Researcher: The target is the transcription antitermination protein NusB from Pseudomonadota.

Target sequence: MTSKKVHGRHGSRWLALQGLYAWVLTNNSIPSIEQDLVASDFQFNPQTVDIMPKISFDAPYVHELIHGIAARKSTLDDLMRPHLDRPLEDLNPVEYAVLLIAIYELSERPEIPYKVVINEAILLAKQFGAQDSHKFVNGVLDKTAKALRRRELASA

Starting minibinder: MKEILLELAEELLEEIEELKNPKLRKKIKKAIKDVKKAVKDGKAEEITKQIVNIMRQIRESGDLDEDQMEDVRSTARYIMEYAMLLAQQQ

Backbone model:
């Protein structure tokens, strides 16, 4: 159980990003988007094209991320807002969705080290964001982690 | 990337021929043609918005059985994924 959870977490964040990106762009309900785009029993195995390698993922974790983030959108927005250099509404949708995933994990998944959360967010920003998105994401998350993980940072 | 998206849009066009309501079918065909135009113009976010709206309308119509709906969902997921990748090339 534990080893399977470790395997596929990166792919789970990948798929959650896809669903959250759609949600951010359209403001359609999460159940509608999940049912139509990300749903449930389907084990997503990208077509064998050169730019989309096969991805291992954990379907329960994809579901948790999408629903957990949507349920906590207001709280997650408030957690990131003090650390933004621009209005939240001006964020690139990919940057915003990556930040939502990372800040959810920082606040709701304390067993995941903050350095792992930040590294995974940077990888997503490099893969799907604009040329400098990963630098922006890193800056916001460095500040947000200092606020949310004070005990972890003090113990290090 | 655009070539794969155009092929997927053509696949979606074939799959929605199974829609029973002819007014809905014509509306969805027009929306898919708008998707193809957005692909050609490199408007990645527009592709995503159109696909989400198309899928919601098809599902709410109840016109497709579960196997047909599953085919449409699979095609839409690939379009969405490639649209997000296209966005990063800009």
């Amino acid at each position: 159980m534990t080893s399977k959870k470790v395997h596929g977490r990166h792919g789970s964040r990948w798929l959650a990003l896809q669903g959250l990106y759609a949600w951010v762009l359209t403001n359609n309900s999460i159940p509608s988007i999940e049912q139509d785009l990300v749903a449930s029993d389907f084990q997503f195995n990208p077509q064998t094209v050169d730019i989309m390698p096969k991805i291992s993922f954990d379907a329960p974790y994809v579901h948790e991320l999408i629903h957990g983030i949507a349920a906590r959108k207001s709280t997650l927005d408030d957690l990131m807002r003090p650390h933004l250099d621009r209005p939240l509404e001006d964020l690139n949708p990919v940057e915003y969705a990556v930040l939502l995933i990372a800040i959810y994990e920082l606040s709701e998944r304390p067993e995941i080290p903050y350095k792992v959360v930040i590294n995974e967010a940077i990888l997503l920003a490099k893969q799907f964001g604009a040329q400098d998105s990963h630098k922006f994401v890193n800056g916001v998350l460095d500040k947000t982690a200092k606020a949310l993980r004070r005990r972890e940072l003090a113990s290090a | 990337m655009k070539e794969i998206l155009l092929e997927l849009a053509e696949e979606l066009l074939e799959e929605i021929e199974e829609l029973k309501n002819p007014k809905l079918r014509k509306k969805i065909k027009k929306a898919i043609k708008d998707v193809k135009k957005a692909v050609k113009d490199g408007k990645a976010e527009e592709i995503t918005k159109q696909i989400v709206n198309i899928m919601r309308q098809i599902r709410e119509s109840g016109d497709l059985d579960e196997d047909q709906m599953e085919d449409v969902r699979s095609t839409a997921r690939y379009i969405m994924e490639y649209a997000m990748l296209l966005a990063q090339q800009q």

Modeller: Every structure and effect on binding here is a computed estimate, not a measurement.

Researcher: The first variant combines Y78Q and M84I in the binder's helix 4. Y78 rests on target F44, and M84 on L17, Y21 and F128. Is that bad news for binding?

Modeller: No, predicted binding rises, and this becomes the current lead. Q78 has no steady contact, while I84 sits against target Q18, Y21 and F128. Binder R73 loses a hydrogen bond to the Q35 backbone. Isoleucine, less flexible than methionine, may suit that aromatic patch, but neither mutation can be credited alone.

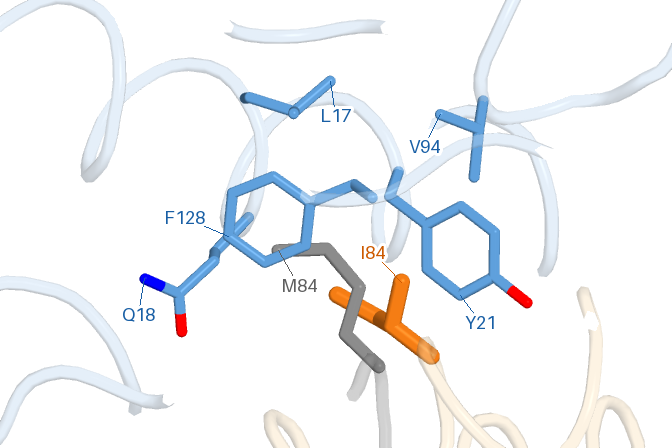
M84I near target L17, Q18, Y21 and F128, with the old side chain gray, the new one orange and target residues blue. Only one of the repeated predictions is pictured each time, with dashes for its possible hydrogen bonds; the text counts only contacts that most of the models share.

Researcher: Binder R73, in helix 4, now only grazes target Q35 and D36. What does R73Y do to the strength of the complex?

Modeller: It weakens it greatly in the prediction. Tyrosine lies against target D36 and A39, but binder R59 loses its packing on D36, and M80 its packing on L37. Removing a positive charge beside an acidic residue may be the problem.

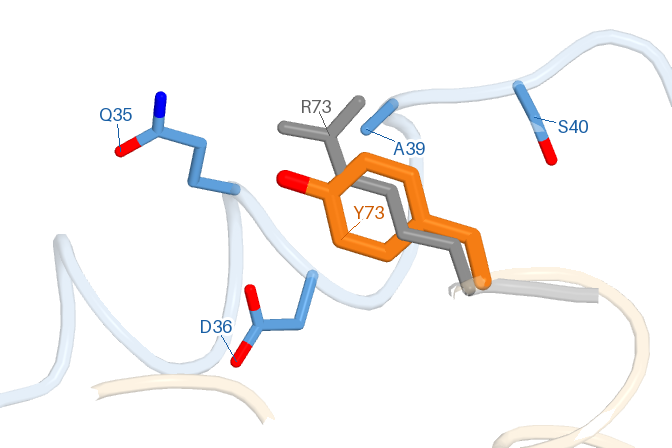
R73Y with target Q35, D36, A39 and S40.

Researcher: E70K changes a helix 4 residue with no steady target contact. Is binding stronger or weaker?

Modeller: Stronger, as modelled, so E70K joins the current lead. K70 reaches target D41, binder R73 forms a salt bridge with that same aspartate, and binder E81 gains a hydrogen bond to Q18. Turning a negative charge positive probably suits this acidic loop.

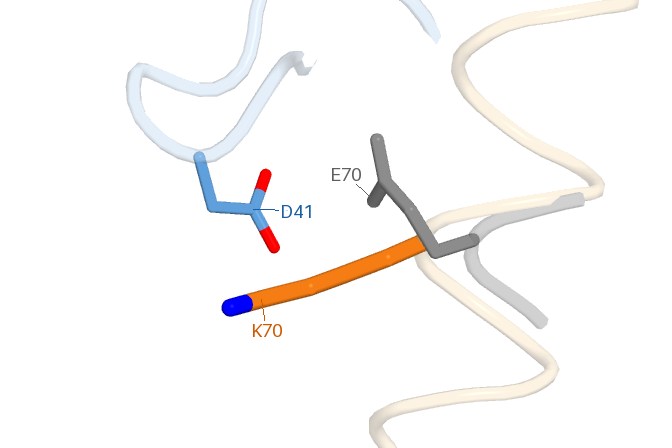
E70K with target D41.

Researcher: Take T48V in helix 3 with D71K, L85K and Q88N in helix 4. Binder T48 touches target Y21, A22 and L25, D71 has no steady partner, and L85 touches M52 and F128. Q88 lies against V94, F128 and G129 and hydrogen-bonds to N92 and the A130 backbone. Where does this variant land relative to the current lead?

Modeller: Above it in predicted binding, and all four are carried forward. V48 keeps the same partners, K71 brushes target N45, and K85 retains only F128. N88 hydrogen-bonds to N92 and the F128 backbone. Valine plausibly suits its greasy surroundings better than threonine, and the shorter amide may fit the target loop, but their contributions cannot be separated.

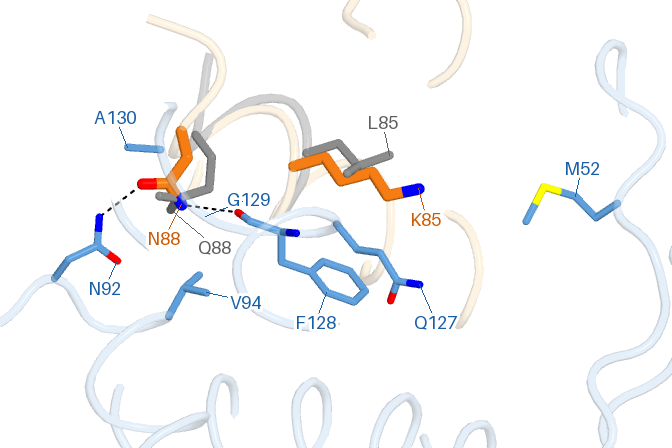
Q88N and L85K with target M52, N92, V94, F128, G129 and A130.

Researcher: Binder E11, in helix 1, leans on target Q47. Does E11Q hurt binding?

Modeller: No, the prediction is neutral, and the current lead stays. Q11 has no steady contact, and binder L8 leaves target T48, which suggests these contacts contribute little.

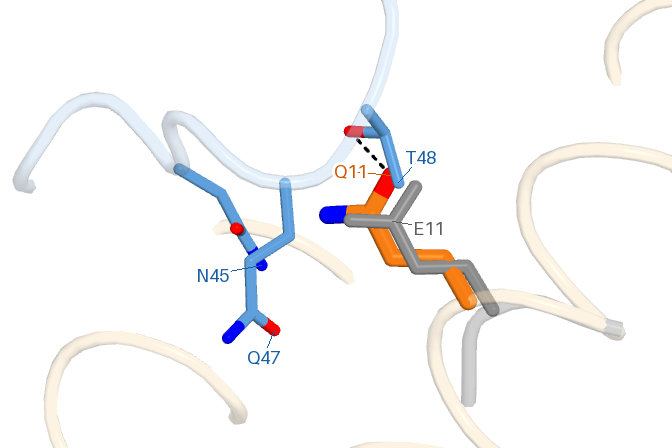
E11Q with target N45, Q47 and T48.

Researcher: In the current lead, binder R73 skims target Q35, D36 and F42. How does R73Y affect the complex in this setting?

Modeller: Again, it is predicted to be much weaker. Tyrosine hydrogen-bonds to the Q35 backbone and touches D36, L37 and S40, yet binder R59 once more loses its packing on D36. The added contacts apparently cannot make up for the missing charge or the disturbance to R59.

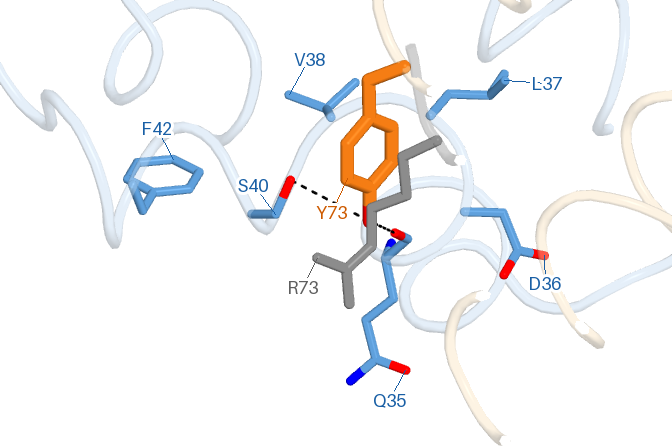
R73Y with target Q35, D36, L37, S40 and F42.

Researcher: Binder E7, in helix 1, rests against target V49. Which word fits E7A, stronger or weaker?

Modeller: Neither; computed binding is about equal, and the mutation is not kept. Alanine has no steady contact, while binder S74 picks up target F42. A glutamate against a valine probably offers little to lose.

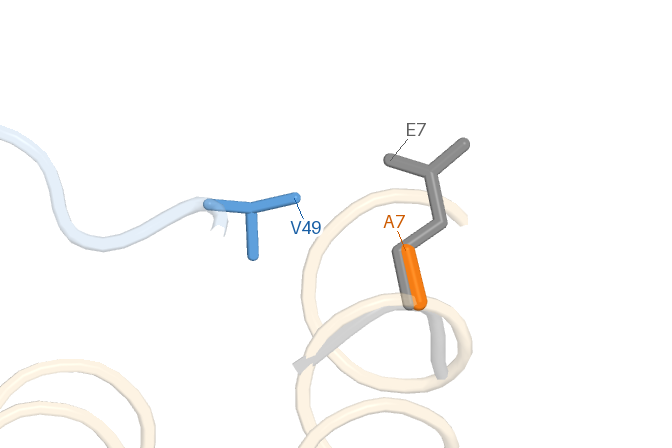
E7A with target V49.

Researcher: Binder A87, in helix 4, just reaches target Y21. Where does A87V stand against the current lead?

Modeller: Below it, by prediction. Valine grazes target Y21, N92, V94, F128, G129 and A130 without settling on any, and neighbouring binder N88 loses its hydrogen bond to the F128 backbone. The branched side chain probably crowds a tight spot.

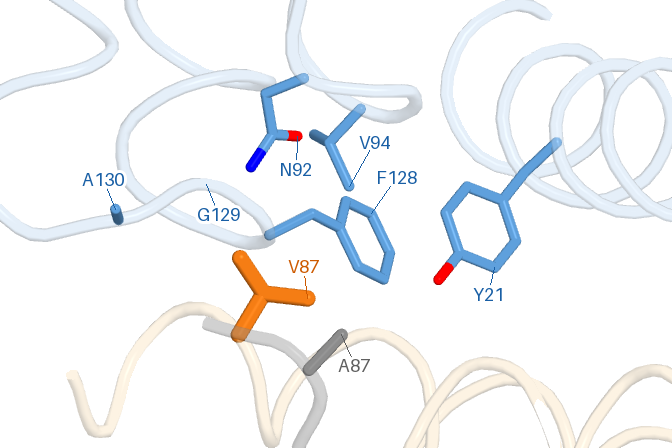
A87V with target Y21, N92, V94, F128, G129 and A130.

Researcher: Now pair E7K with E11Q, where the binder's glutamates touch target V49 and Q47 respectively. Is that bad for binding?

Modeller: No, modelled binding hardly moves, so the current lead holds. K7 only brushes target V49, and Q11 target T48. This edge of the interface seems indifferent to charge.

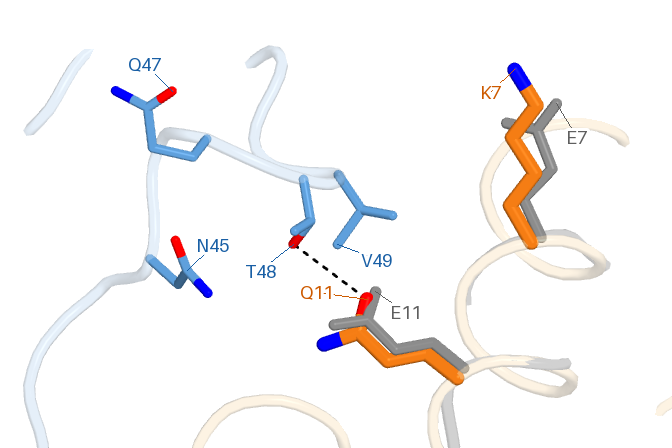
E7K and E11Q with target N45, Q47, T48 and V49.

Researcher: Consider V48F, R77N, E81K and I84V. Binder V48 sits on target Y21, A22 and L25, and I84 on Q18, Y21 and F128. In helix 4, R77 touches W14 and F42, E81 touches W14, M52 and F128, and both hydrogen-bond to Q18, E81 through the backbone. What happens to the strength of the complex?

Modeller: It drops sharply in the prediction, and the binder has no reliable placement, so new contacts cannot be read. Phenylalanine may be too bulky, or the changes around target Q18 may undo the fit. No single mutation can be blamed.

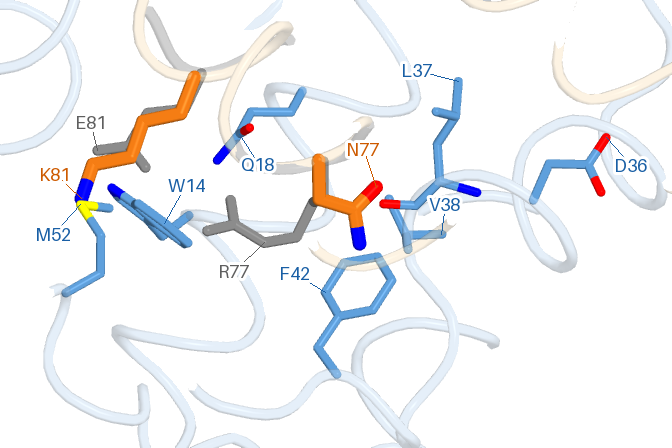
R77N and E81K laid onto the earlier design's pose, with target W14, Q18, F42 and M52.

Researcher: What about E7K alone, replacing the binder glutamate on target V49: stronger or weaker?

Modeller: About equal in the prediction, and it is left out. Lysine makes only glancing contact with V49. Like alanine, it suggests this position matters little.

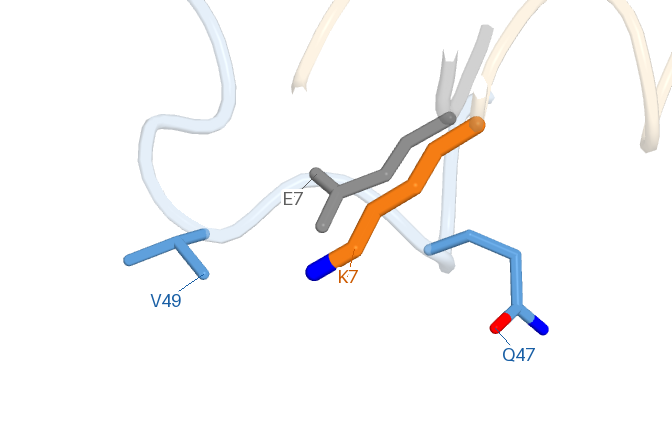
E7K with target Q47 and V49.

Researcher: Binder K71, in helix 4, lightly touches target N45. Where does K71P land?

Modeller: On par with the current lead in computed binding, so lysine stays. Proline has no steady contact, and binder M80 shifts from target A22 to Q18. Proline often disrupts helices, but may be tolerated this near the start of one.

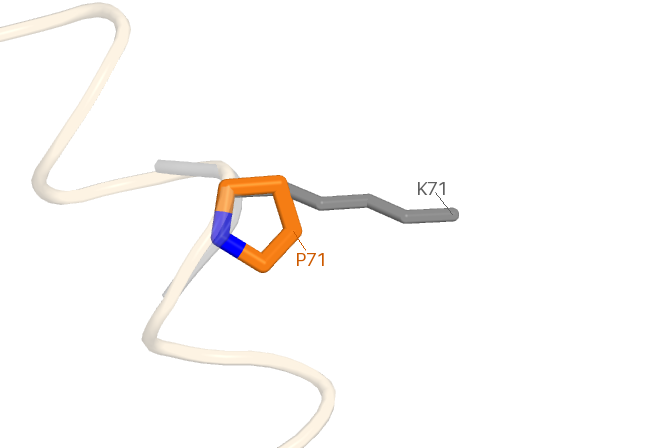
K71P, with no target residue close enough to be drawn.

Researcher: Y82F and K85A both lie in helix 4. Binder Y82 grazes target D50 and M52, and K85 lies against F128. Are they bad news for binding?

Modeller: Yes, predicted binding suffers badly. F82 settles on target T48 and I51, but A85 has no steady contact, and binder R77 leaves W14. The loss could come from the missing tyrosine hydroxyl, from removing lysine's long hydrocarbon stretch from F128, or from both.

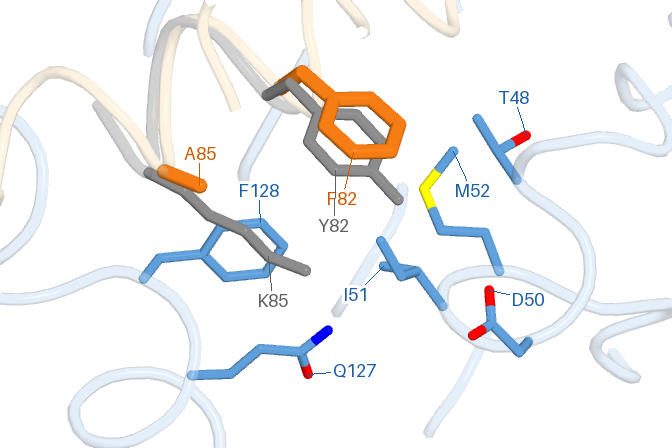
Y82F and K85A with target T48, D50, I51, M52 and F128.

Researcher: E11S shortens the binder side chain that meets target Q47. What does that do to the complex?

Modeller: Nothing notable is predicted, and the current lead remains. Serine only skims target N45 and T48. As with glutamine, the Q47 contact looks dispensable.

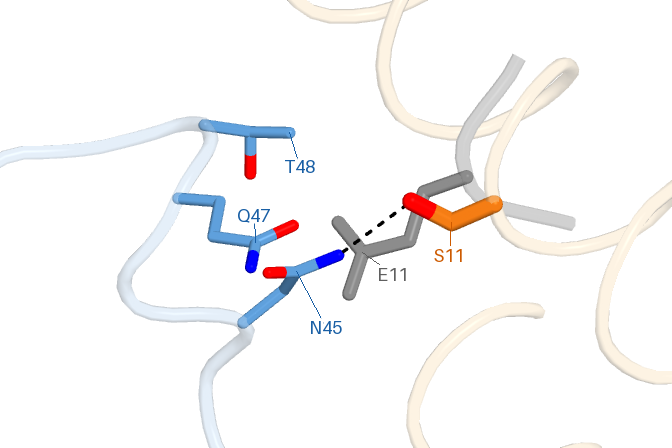
E11S with target N45, Q47 and T48.

Researcher: Take S74H, A76F, M80V and N88A, all in helix 4. Binder S74 hydrogen-bonds to the target's Q43 backbone, A76 brushes L37, and M80 touches A22 and L37. N88 hydrogen-bonds to N92 and the F128 backbone. Stronger or weaker?

Modeller: Weaker, as computed. F76 lies against target D36 and L37, but H74 has no steady contact, V80 keeps only L37, and A88 touches only G129. The lost hydrogen bonds are a plausible cause, though none of the mutations is isolated.

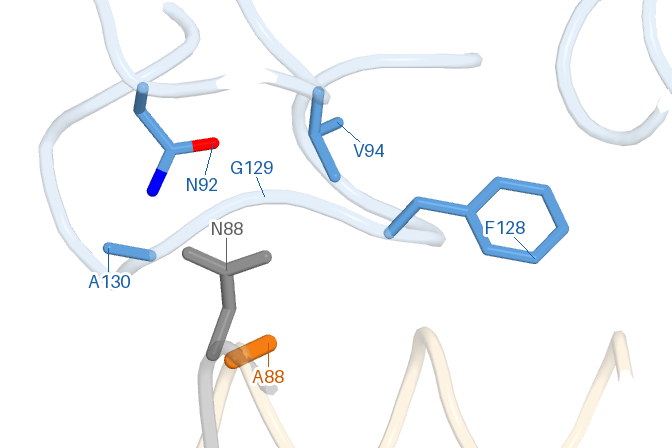
N88A with target N92, V94, F128, G129 and A130.

Researcher: Another variant combines E11D, E15Q, R73E and I84F. In the binder's helix 1, E11 touches target Q47 and E15 hydrogen-bonds to N45. R73 grazes Q35, D36 and F42, and I84 sits on Q18, Y21 and F128. How does it compare with the current lead?

Modeller: Its predicted binding is far below, with no trustworthy docked arrangement. A negative charge near target D36 may be repelled, in keeping with the R73Y results, and phenylalanine may overfill position 84. Either is only a suspect.

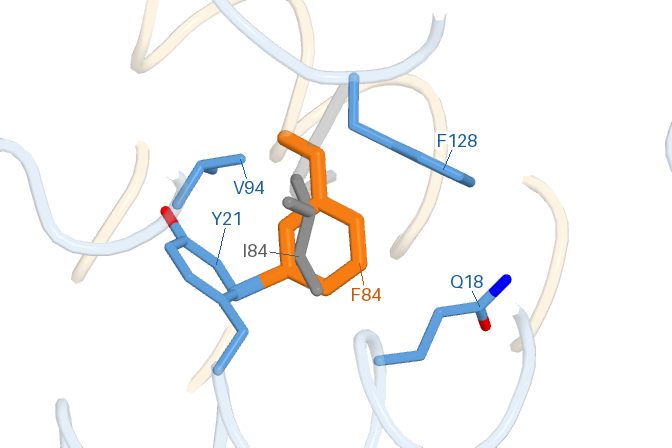
I84F with target Q18, Y21, V94 and F128.

Researcher: Binder R59, in helix 3, hydrogen-bonds to target S32, lies against Q35 and D36, and forms a salt bridge with D36. Is R59L bad news?

Modeller: Yes, predicted binding falls steeply, and the binder's position becomes uncertain. Leucine can supply neither the charge nor the hydrogen bond. Since this is the only mutation, R59 looks like an anchor on that polar patch.

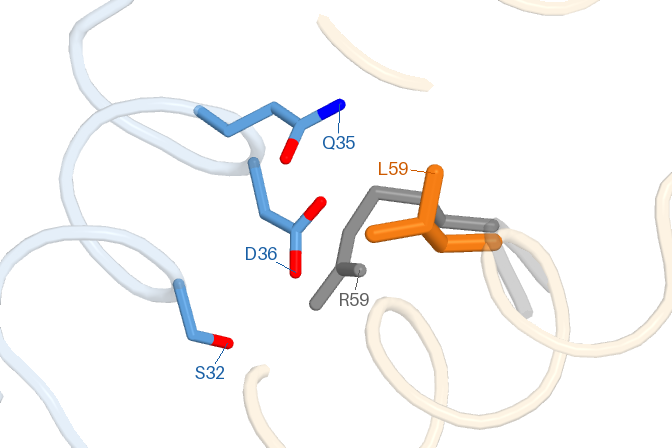
R59L laid onto the earlier design's pose, with target S32, Q35 and D36.

Researcher: Binder A44, in helix 3, has no steady target contact. What does A44G do to the strength of the complex?

Modeller: It strengthens it in the prediction and joins the current lead. Glycine has no steady contact either. Binder V52 gains target L37 and M80 moves from A22 to Q18, while L8 leaves target T48 and R77 leaves F42. Extra backbone freedom might let the helix settle, but the contacts do not clearly explain the gain.

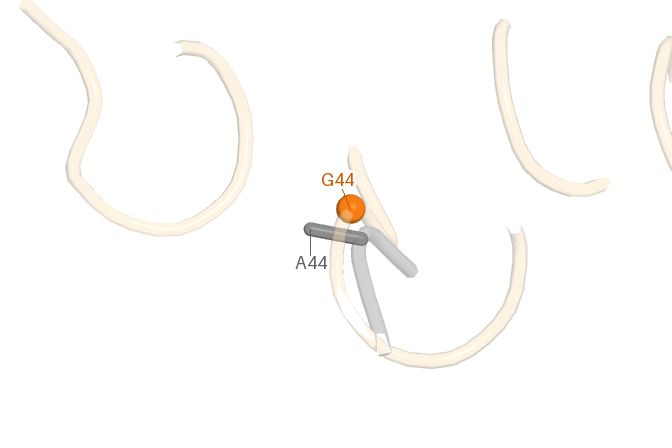
A44G, with no target residue close enough to be drawn.

Researcher: Which design comes out best overall?

Modeller: That last variant, carrying A44G, T48V, E70K, D71K, Y78Q, M84I, L85K and Q88N. It is predicted to bind far better than the starting design, with a confidently modelled interface.

Final sequence: MKEILLELAEELLEEIEELKNPKLRKKIKKAIKDVKKAVKDGKGEEIVKQIVNIMRQIRESGDLDEDQMKKVRSTARQIMEYAIKLANQQ

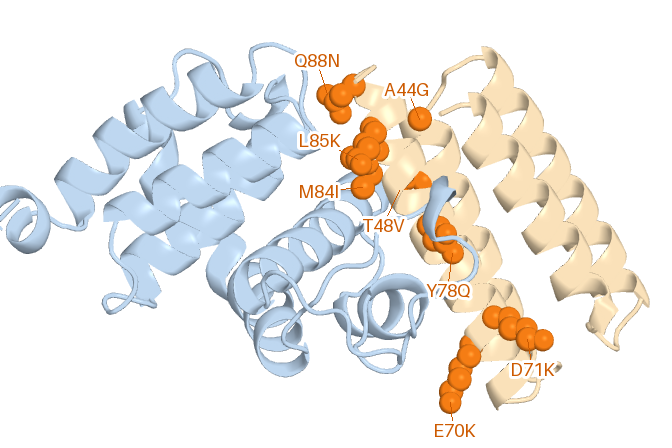
The whole final complex, with the target pale blue, the binder pale orange and side chains that differ from the start as orange spheres.

Researcher: What does this target want from a binder?

Modeller: The predictions favor positive charge facing the target's acidic D36 and D41. Single mutations support arginine at binder positions 59 and 73 and lysine at 70. They also favor glycine at 44 and alanine over valine at 87.

The evidence elsewhere comes from combined mutations and is less certain. It favors medium-sized hydrophobic side chains, binder V48 and I84, on the surface formed by target Y21, A22, L25 and F128, with M80 on L37. Binder N88 supplies hydrogen bonds to target N92 and the F128 backbone, and S74 to the Q43 backbone. Binder R77, E81, Y82 and K85 are best retained, while positions 7, 11 and 71 tolerate the substitutions tried.

The predictions argue against removing either arginine at 59 or 73, crowding position 87, or stripping those hydrogen bonds, and they suggest caution with bulky aromatics at 48 and 84.